Mutating an antibody against an LptF/LptG family permease

The target is an LptF/LptG family permease from Gammaproteobacteria, possibly just one domain of it: MWHRQGDEYIHINAVQPGGKLTGVTRYVFDDQQRLLRSSFAQQALYQDGYWLLEDVVYTDLQERSTSTAQASSERWDVEISPQ

The starting binder was an antibody Fv, made of a VH and a VL chain: VH: EVQLVESGGGLIQPGGSLRLSCAASGLTSGYPLLSWVRQAPGKGLEWVSVIITPNDTHYADSVKGRFTISRDNSKNTLYLQMNSLRAEDTAVYYCARQRSYFGSWGQGTLVTVSS VL: DIQMTQSPSSLSASVGDRVTITCQASQDISDYLNWYQQKPGKAPKLLIYDADKLQTGVPSRFSGSGSGTDFTFTISSLQPEDIATYYCQQDDSFTLTFGQGTRLEIK

Predicted starting complex, target first:
Amino acid sequence: MWHRQGDEYIHINAVQPGGKLTGVTRYVFDDQQRLLRSSFAQQALYQDGYWLLEDVVYTDLQERSTSTAQASSERWDVEISPQ
Amino acid sequence: EVQLVESGGGLIQPGGSLRLSCAASGLTSGYPLLSWVRQAPGKGLEWVSVIITPNDTHYADSVKGRFTISRDNSKNTLYLQMNSLRAEDTAVYYCARQRSYFGSWGQGTLVTVSS
Amino acid sequence: DIQMTQSPSSLSASVGDRVTITCQASQDISDYLNWYQQKPGKAPKLLIYDADKLQTGVPSRFSGSGSGTDFTFTISSLQPEDIATYYCQQDDSFTLTFGQGTRLEIK
């Protein structure tokens, strides 16, 4: 499932009941339409008004190099309904 | 200014293989999205493939498993390896910068798949 | 996949006419819709992005409107150089899809 919000493209492997997404990939672009960061979260859990991404791995893209980072969780303010 | 020039098109028999190249010049720094889009004669535009990173590629269902997109940054060149070609793959193949508000497209290279 | 249905498939109009082309998406794509012009033998040229934003250098007689699933492209006063095929294209996902195209001819 694909979703776009502004300069961010989102792919979700599966939508689960109870406000859960599995396999969330995010691609974030700058104002010159270049990819700044891609990330993969094992899951996202809906909190009252926002999503919490869990077990996130980031790839940050620079002119001639890439680097990686990790976070155990990240708040995600995206307009996706927990339906 | 980004310029995109496709090459490698030609006449090939069904079942054959062909590799298209797209030479990019005037590239800005960073990671622009590069894609292949094709157009069969007299038909509309069909997206084929995009490469985001070497390990993050996407394909149209019509070509998945047969076509492979890749990029050689040392040569500023985008490739499309096309295997198991079919008559329905006959098209002009464009290289394009996806997410380009200025519409950076090459002029296209013709691939004809015919007995 | 998001299907894009363009209407009409072809049309003829006179210089100075107002021309309207519509595009319908199979699902809500917000305002992530682009319009392209393609002249014979040439690569497509972006005219309108994000439904209603005019690309730099594009004449003001071209415009777009709409959101969600229904979009409209308008040429306010048709000029002879506007003979082309026009495509809508959704940019809600990386798996891009185009409308089938609208061939515009001058009477």
């Amino acid at each position: 499932m694909w979703h776009r919000q502004g300069d961010e493209y989102i792919h979700i492997n599966a939508v689960q009941p109870g406000g859960k997404l599995t396999g969330v990939t995010r691609y974030v672009f700058d104002d010159q339409q270049r990819l700044l960061r891609s990330s993969f979260a094992q899951q996202a859990l809906y909190q009252d008004g926002y999503w919490l991404l869990e077990d996130v791995v980031y790839t940050d893209l620079q002119e001639r190099s890439t680097s990686t980072a990790q976070a155990s969780s990240e708040r995600w303010d995206v307009e996706i309904s927990p339906q | 200014e980004v310029q995109l020039v496709e090459s490698g098109g030609g006449l090939i028999q069904p079942g054959g293989s062909l590799r298209l190249s797209c030479a990019a010049s005037g590239l800005t720094s960073g990671y622009p999205l590069l894609s292949w889009v094709r157009q069969a004669p007299g038909k509309g535009l069909e997206w084929v493939s995009v490469i985001i990173t070497p390990n993050d590629t996407h394909y149209a269902d019509s070509v998945k498993g047969r076509f492979t997109i890749s990029r050689d940054n040392s040569k500023n060149t985008l490739y499309l390896q096309m295997n198991s070609l079919r008559a329905e793959d006959t098209a002009v193949y464009y290289c394009a910068r996806q997410r380009s508000y200025f519409g950076s497209w090459g002029q296209g290279t013709l691939v004809t798949v015919s007995s | 996949d998001i299907q894009m249905t363009q209407s009409p498939s072809s049309l003829s109009a006179s210089v100075g006419d107002r021309v309207t082309i519509t595009c319908q998406a199979s699902q809500d794509i917000s305002d992530y819709l682009n319009w392209y012009q393609q002249k014979p033998g040439k690569a497509p040229k972006l005219l309108i992005y994000d439904a209603d934003k005019l690309q730099t250098g594009v004449p003001s007689r071209f415009s777009g409107s709409g959101s969600g699933t229904d979009f409209t492209f308008t040429i306010s006063s048709l000029q002879p150089e506007d003979i082309a095929t026009y495509y809508c294209q959704q940019d809600d996902s990386f798996t891009l899809t185009f409308g089938q195209g609208t061939r515009l001819e001058i009477k």

The site spanned target strands carrying Arg4, Tyr9, Tyr27, Phe29 and Leu61, along with loop residues including Trp2, Gly6, Asp7, Gln32 to Leu35, and Glu63. Residues are numbered sequentially along each chain, and those marked VH or VL belong to the binder. All structures and binding outcomes here were computed rather than measured.

The first candidate carried VH Tyr31Arg in CDR-H1, and predicted binding was about unchanged. Tyrosine had packed against target Leu61 and Thr66. Arginine kept the Leu61 contact and a backbone hydrogen bond with target Leu35, but traded Thr66 for a hydrogen bond to the backbone of target Gln62. The exchange seemed roughly even, and tyrosine stayed.

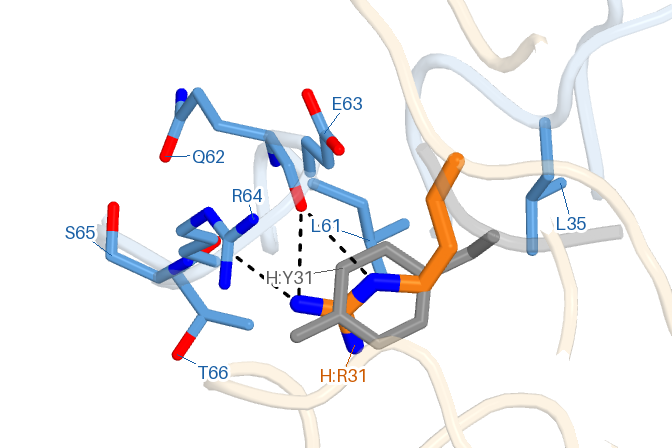
VH Tyr31Arg near target Leu35, Leu61, Gln62 and Thr66, with the old side chain in gray, the new one in orange and target residues in blue. Dashes in these pictures mark polar contacts in a single prediction; only those that persist from model to model count as bonds in the text.

VL Asp92Gln, in CDR-L3, was predicted to be tolerated. The aspartate had only grazed the target, while the longer, neutral glutamine rested against target Arg4. Elsewhere, VH Ser29 lost a hydrogen bond to target Arg34. With no net gain, the mutation was dropped.

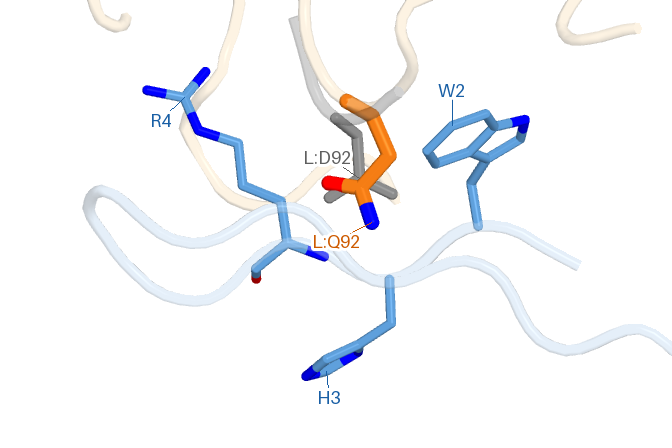
VL Asp92Gln beside target Trp2, His3 and Arg4.

With VL Phe94Leu, also in CDR-L3, the antibody was predicted to bind more tightly. Phenylalanine had sat against four target aromatics: Trp2, Tyr9, Tyr27 and Phe29. Leucine kept the first three, and neighboring VL Thr95 now reached Trp2. VH Ser29 also switched its side-chain hydrogen bond from target Arg34 to Glu63. A smaller hydrophobic side chain may have let the loop settle more comfortably among the rings. This became the best design so far.

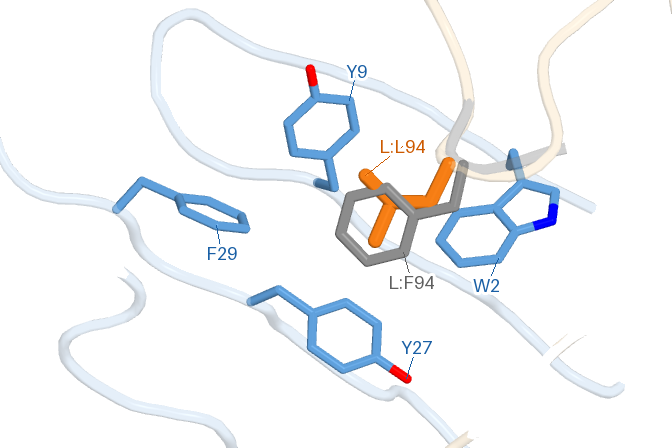
VL Phe94Leu among target Trp2, Tyr9, Tyr27 and Phe29.

Next door, VL Ser93Leu was disfavored by the calculation. Both side chains touched target Trp2, so the extra bulk found no new partner. VL Thr95 lost its own contact with Trp2, which suggests that leucine disturbed the fit of the loop. Serine was kept.

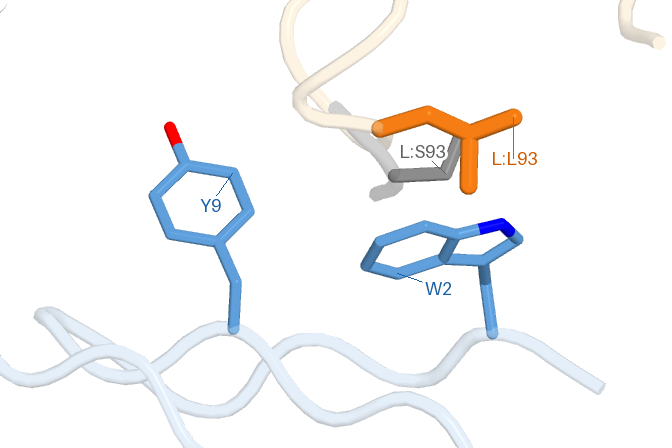
VL Ser93Leu with target Trp2 and Tyr9.

VL Leu94Ile made little difference to predicted binding. Isoleucine met the same target residues as leucine, Trp2, Tyr9 and Tyr27. The two are equal in size and similarly hydrophobic, and the patch apparently accepted either branching pattern. Leucine remained.

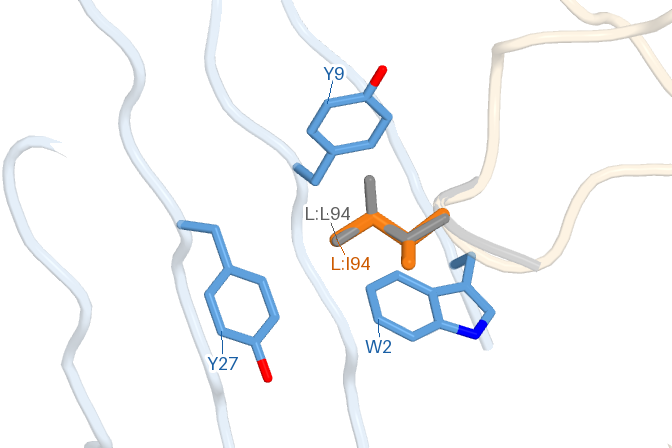
VL Leu94Ile against target Trp2, Tyr9 and Tyr27.

A candidate combining VH Phe102Leu and VL Ser93Asp was less likely to bind, by the model. In CDR-H3, the phenylalanine had lain against target Gln32 and Gln33, whereas leucine made no lasting contact. The aspartate still touched target Trp2, but placed a charge beside a largely nonpolar ring. Either change could have been responsible, and neither was kept.

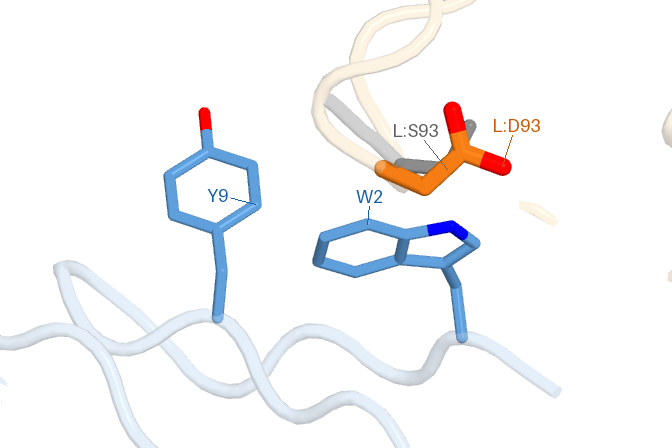
VL Ser93Asp with target Trp2 and Tyr9.

In CDR-L1, VL Tyr32His was predicted to be tolerated. Histidine still packed against target Arg4, although it lost tyrosine's hydrogen bond to the backbone of target Gly6. That bond evidently counted for little as long as a ring lay against the arginine. The best design so far kept its tyrosine.

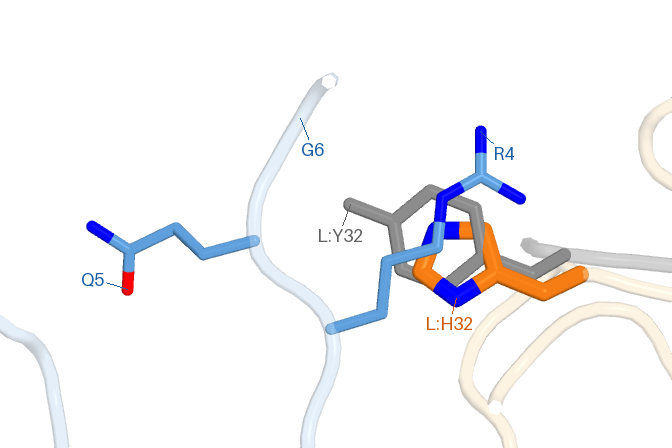
VL Tyr32His beside target Arg4, Gln5 and Gly6.

The calculation was indifferent to VH Ile52Val in CDR-H2. Valine, one carbon smaller, preserved the contact with target Tyr27 and also touched target Leu35. Either branched hydrophobic residue seemed adequate here, and isoleucine stayed.

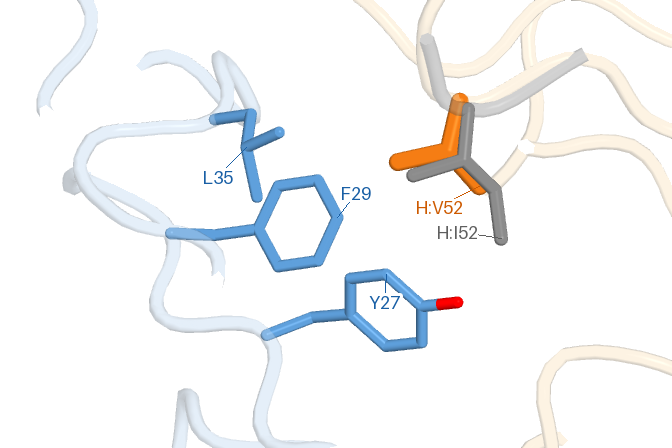
VH Ile52Val near target Tyr27, Phe29 and Leu35.

VL Tyr32Arg was predicted to bind far more weakly and was discarded. The new arginine touched target Arg4 and hydrogen bonded to its backbone, but it lost the bond to target Gly6 and brought two positive charges together. Since histidine had given up the same bond harmlessly, repulsion was the likelier cause, perhaps along with the loss of a ring.

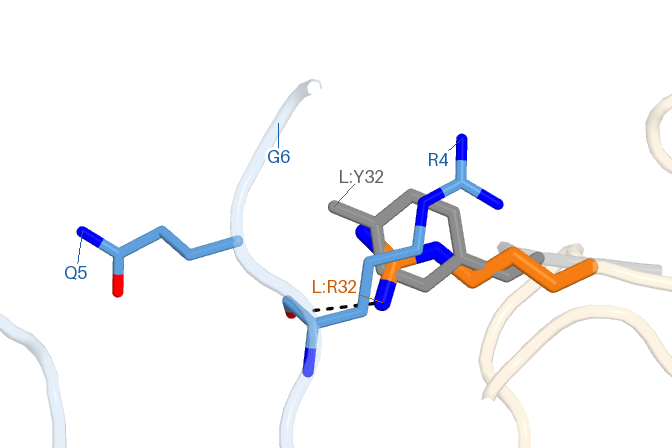
VL Tyr32Arg beside target Arg4, Gln5 and Gly6.

Together, VH Thr28Ser and VL Leu94Phe were predicted to weaken binding. VH position 28, in CDR-H1, barely reached the target with either side chain. Restoring phenylalanine brought back the contact with target Phe29 and removed the one between VL Thr95 and target Trp2. This reversed the earlier gain at VL position 94, making phenylalanine the main suspect, although the serine was never tested alone. Both were dropped.

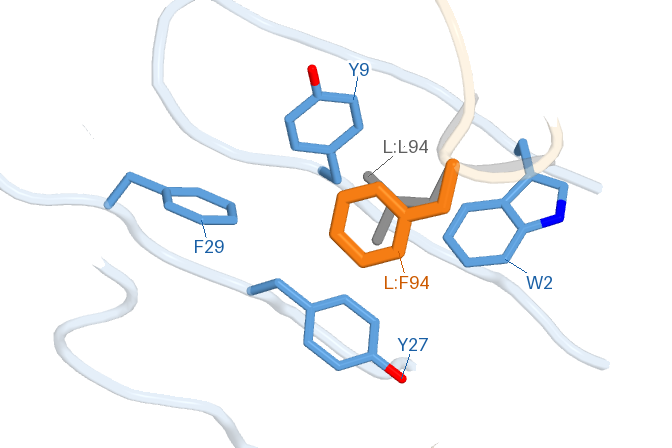
VL Leu94Phe among target Trp2, Tyr9, Tyr27 and Phe29.

The pairing of VH Leu33Gln with VH Phe102Leu was predicted to be damaging. Glutamine, in CDR-H1, kept the contact with target Phe29 but offered that ring a polar partner. Leucine at VH position 102 again failed to hold target Gln32 and Gln33. Some hydrogen bonds formed elsewhere, while those involving the backbone at target Gln32 and Leu35 and the one from the VH Ser29 backbone to target Arg34 disappeared. The grip on that target loop may have loosened, though the blame could not be divided. The pair was set aside.

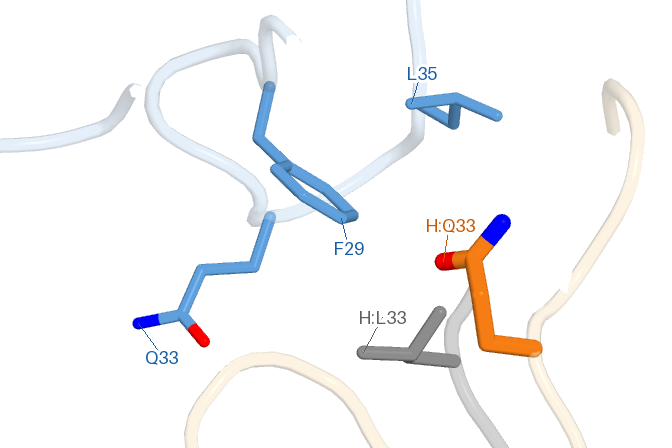
VH Leu33Gln near target Phe29, Gln33 and Leu35.

VH Phe102Tyr with VL Tyr32Arg was also disfavored by the calculation. Despite keeping an aromatic ring, VH Tyr102 made no steady contact with the target. VL Arg32 hydrogen bonded to target Tyr9 this time, but still sat close to the positive charge of target Arg4. The predicted loss was smaller than with that arginine alone, for reasons the contacts did not settle. Neither mutation went forward.

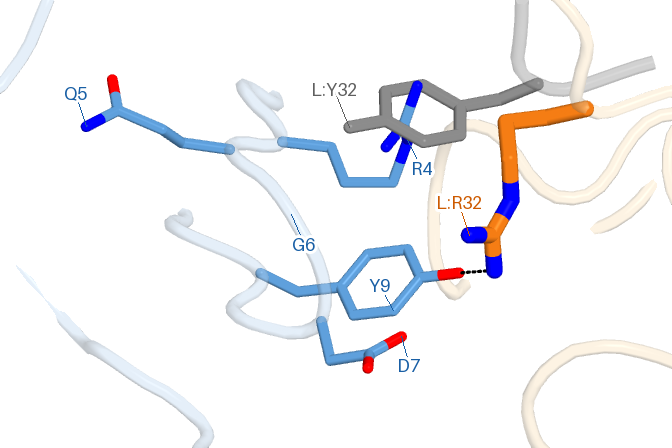
VL Tyr32Arg with target Arg4, Gly6, Asp7 and Tyr9.

VL Tyr32Phe left predicted binding about where it was. Removing the hydroxyl cost the hydrogen bond to target Gly6, while the ring stayed against target Arg4. As with histidine, the ring appeared to matter more than the bond, plausibly because aromatic faces pair well with arginine's flat, charged end. Tyrosine was retained.

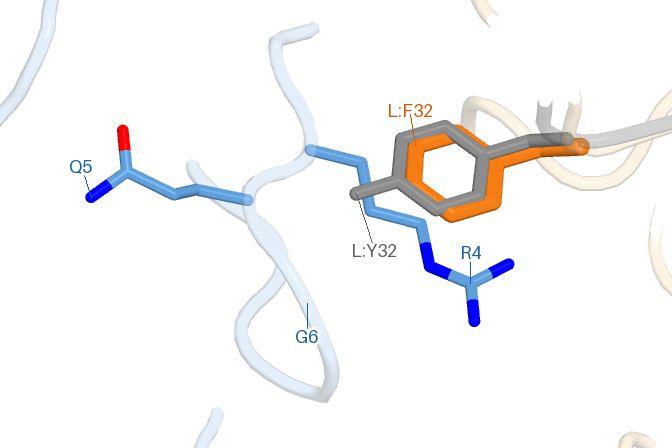
VL Tyr32Phe beside target Arg4, Gln5 and Gly6.

In CDR-H1, VH Ser29Ala was predicted to be tolerated. Alanine could not make serine's hydrogen bond to target Glu63, but still touched that residue and kept a backbone hydrogen bond to target Arg34. The hydroxyl seemed dispensable, though removing it brought no advantage, so serine stayed.

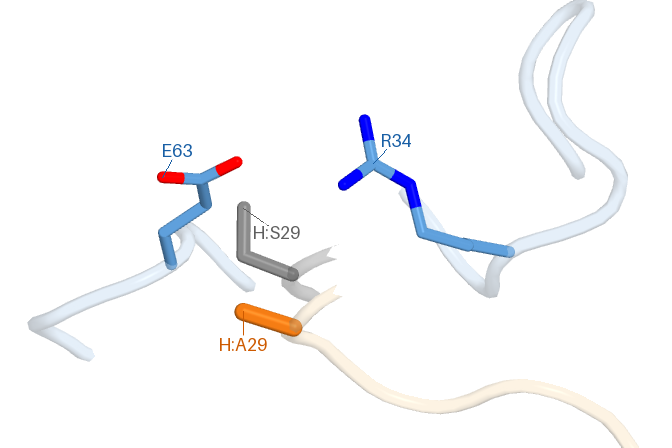
VH Ser29Ala with target Arg34 and Glu63.

A candidate with VH Leu33Asp and VL Asp91Glu was predicted to bind more weakly. The short, charged VH Asp33 lost leucine's contact with target Phe29, and CDR-H1 lost hydrogen bonds to target Arg34, Leu35 and Glu63. In CDR-L3, glutamate kept its hydrogen bonds to target Arg4 and Tyr9 but lost the salt bridge with Arg4, despite having the same charge as aspartate. Either loss could explain the result, and the pair was dropped.

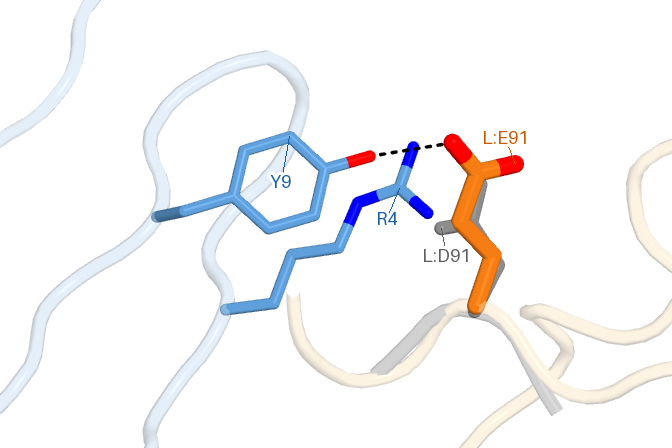
VL Asp91Glu beside target Arg4 and Tyr9.

Combining VH Ser29Asp with VH Ser100Phe was predicted to strengthen binding by a large margin. The aspartate gave up serine's contacts with target Glu63 and formed a salt bridge with target Arg34. In CDR-H3, VH Ser100 had made no steady contact, whereas phenylalanine packed against target Arg4, Asp7, Tyr9, Phe29 and Gln33. The antibody shifted on the target, with VH Tyr31 and VH Leu33 now packing against target Leu35, while the hydrogen bonds to the backbone of target Leu35 and Gln32 were lost. Filling unused space and pairing opposite charges could both have helped, but neither mutation was tested alone. This became the best design so far.

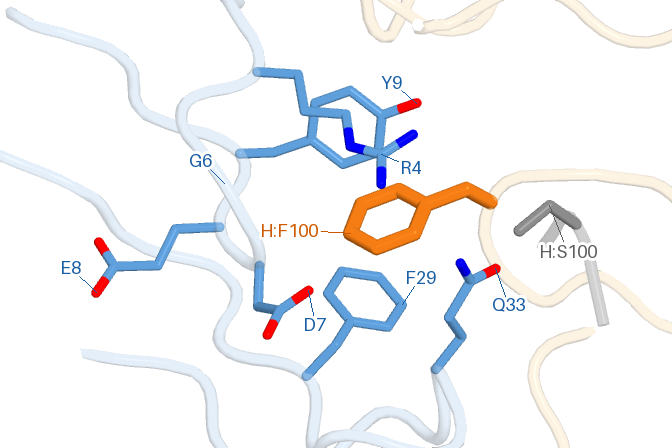
VH Ser100Phe among target Arg4, Asp7, Tyr9, Phe29 and Gln33, with the old binder laid onto the new pose.

On this new background, VH Tyr31Arg was predicted to be damaging and was not kept. Tyrosine had packed against target Leu35, Leu61 and Gln62. Arginine touched more residues and restored the backbone bond with Leu35, but lost the packing there and came close to target Arg34. That like-charge encounter had been absent when the same mutation was tolerated earlier, which may explain the difference.

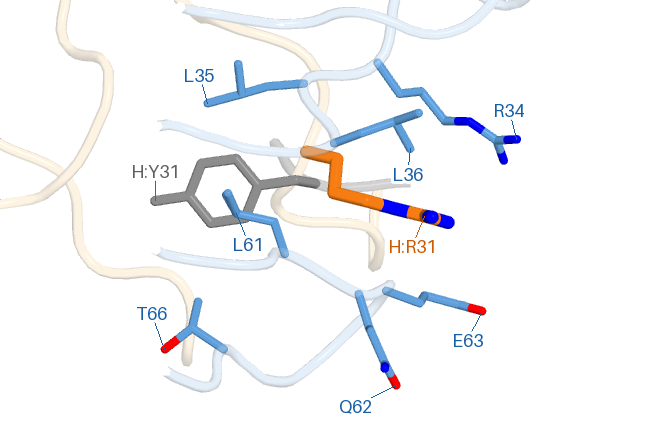
VH Tyr31Arg near target Arg34, Leu35, Leu61, Gln62 and Glu63.

The best design overall carried VL Phe94Leu, VH Ser29Asp and VH Ser100Phe. It had a confidently modelled interface and was predicted to bind far more tightly than the start: VH: EVQLVESGGGLIQPGGSLRLSCAASGLTDGYPLLSWVRQAPGKGLEWVSVIITPNDTHYADSVKGRFTISRDNSKNTLYLQMNSLRAEDTAVYYCARQRFYFGSWGQGTLVTVSS VL: DIQMTQSPSSLSASVGDRVTITCQASQDISDYLNWYQQKPGKAPKLLIYDADKLQTGVPSRFSGSGSGTDFTFTISSLQPEDIATYYCQQDDSLTLTFGQGTRLEIK

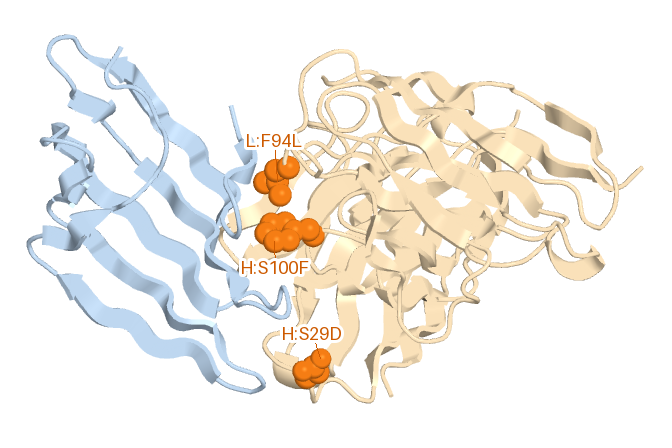
The whole final complex, with the target in pale blue, the binder in pale orange and side chains that differ from the start as orange spheres.

Against this target, the predictions favored hydrophobic side chains of suitable size on the aromatic patch. That meant leucine or isoleucine rather than phenylalanine at VL position 94, facing target Trp2 and Tyr9, and isoleucine or valine at VH position 52, facing target Tyr27. The largest predicted gain paired a phenylalanine at VH position 100, against target Tyr9 and Phe29, with an aspartate at VH position 29, against target Arg34. Around target Arg4, the favored design had an aromatic ring at VL position 32 and salt bridges from VL Asp50 and VL Asp91. It also kept VH Tyr31 against target Leu35 and Leu61.

The predictions argued against arginine at VL position 32, against arginine at VH position 31 once it neared target Arg34, and against a bulky leucine in place of VL Ser93. They also leaned toward keeping VH Leu33, VH Phe102 and VL Asp91, although those were only ever changed alongside another mutation.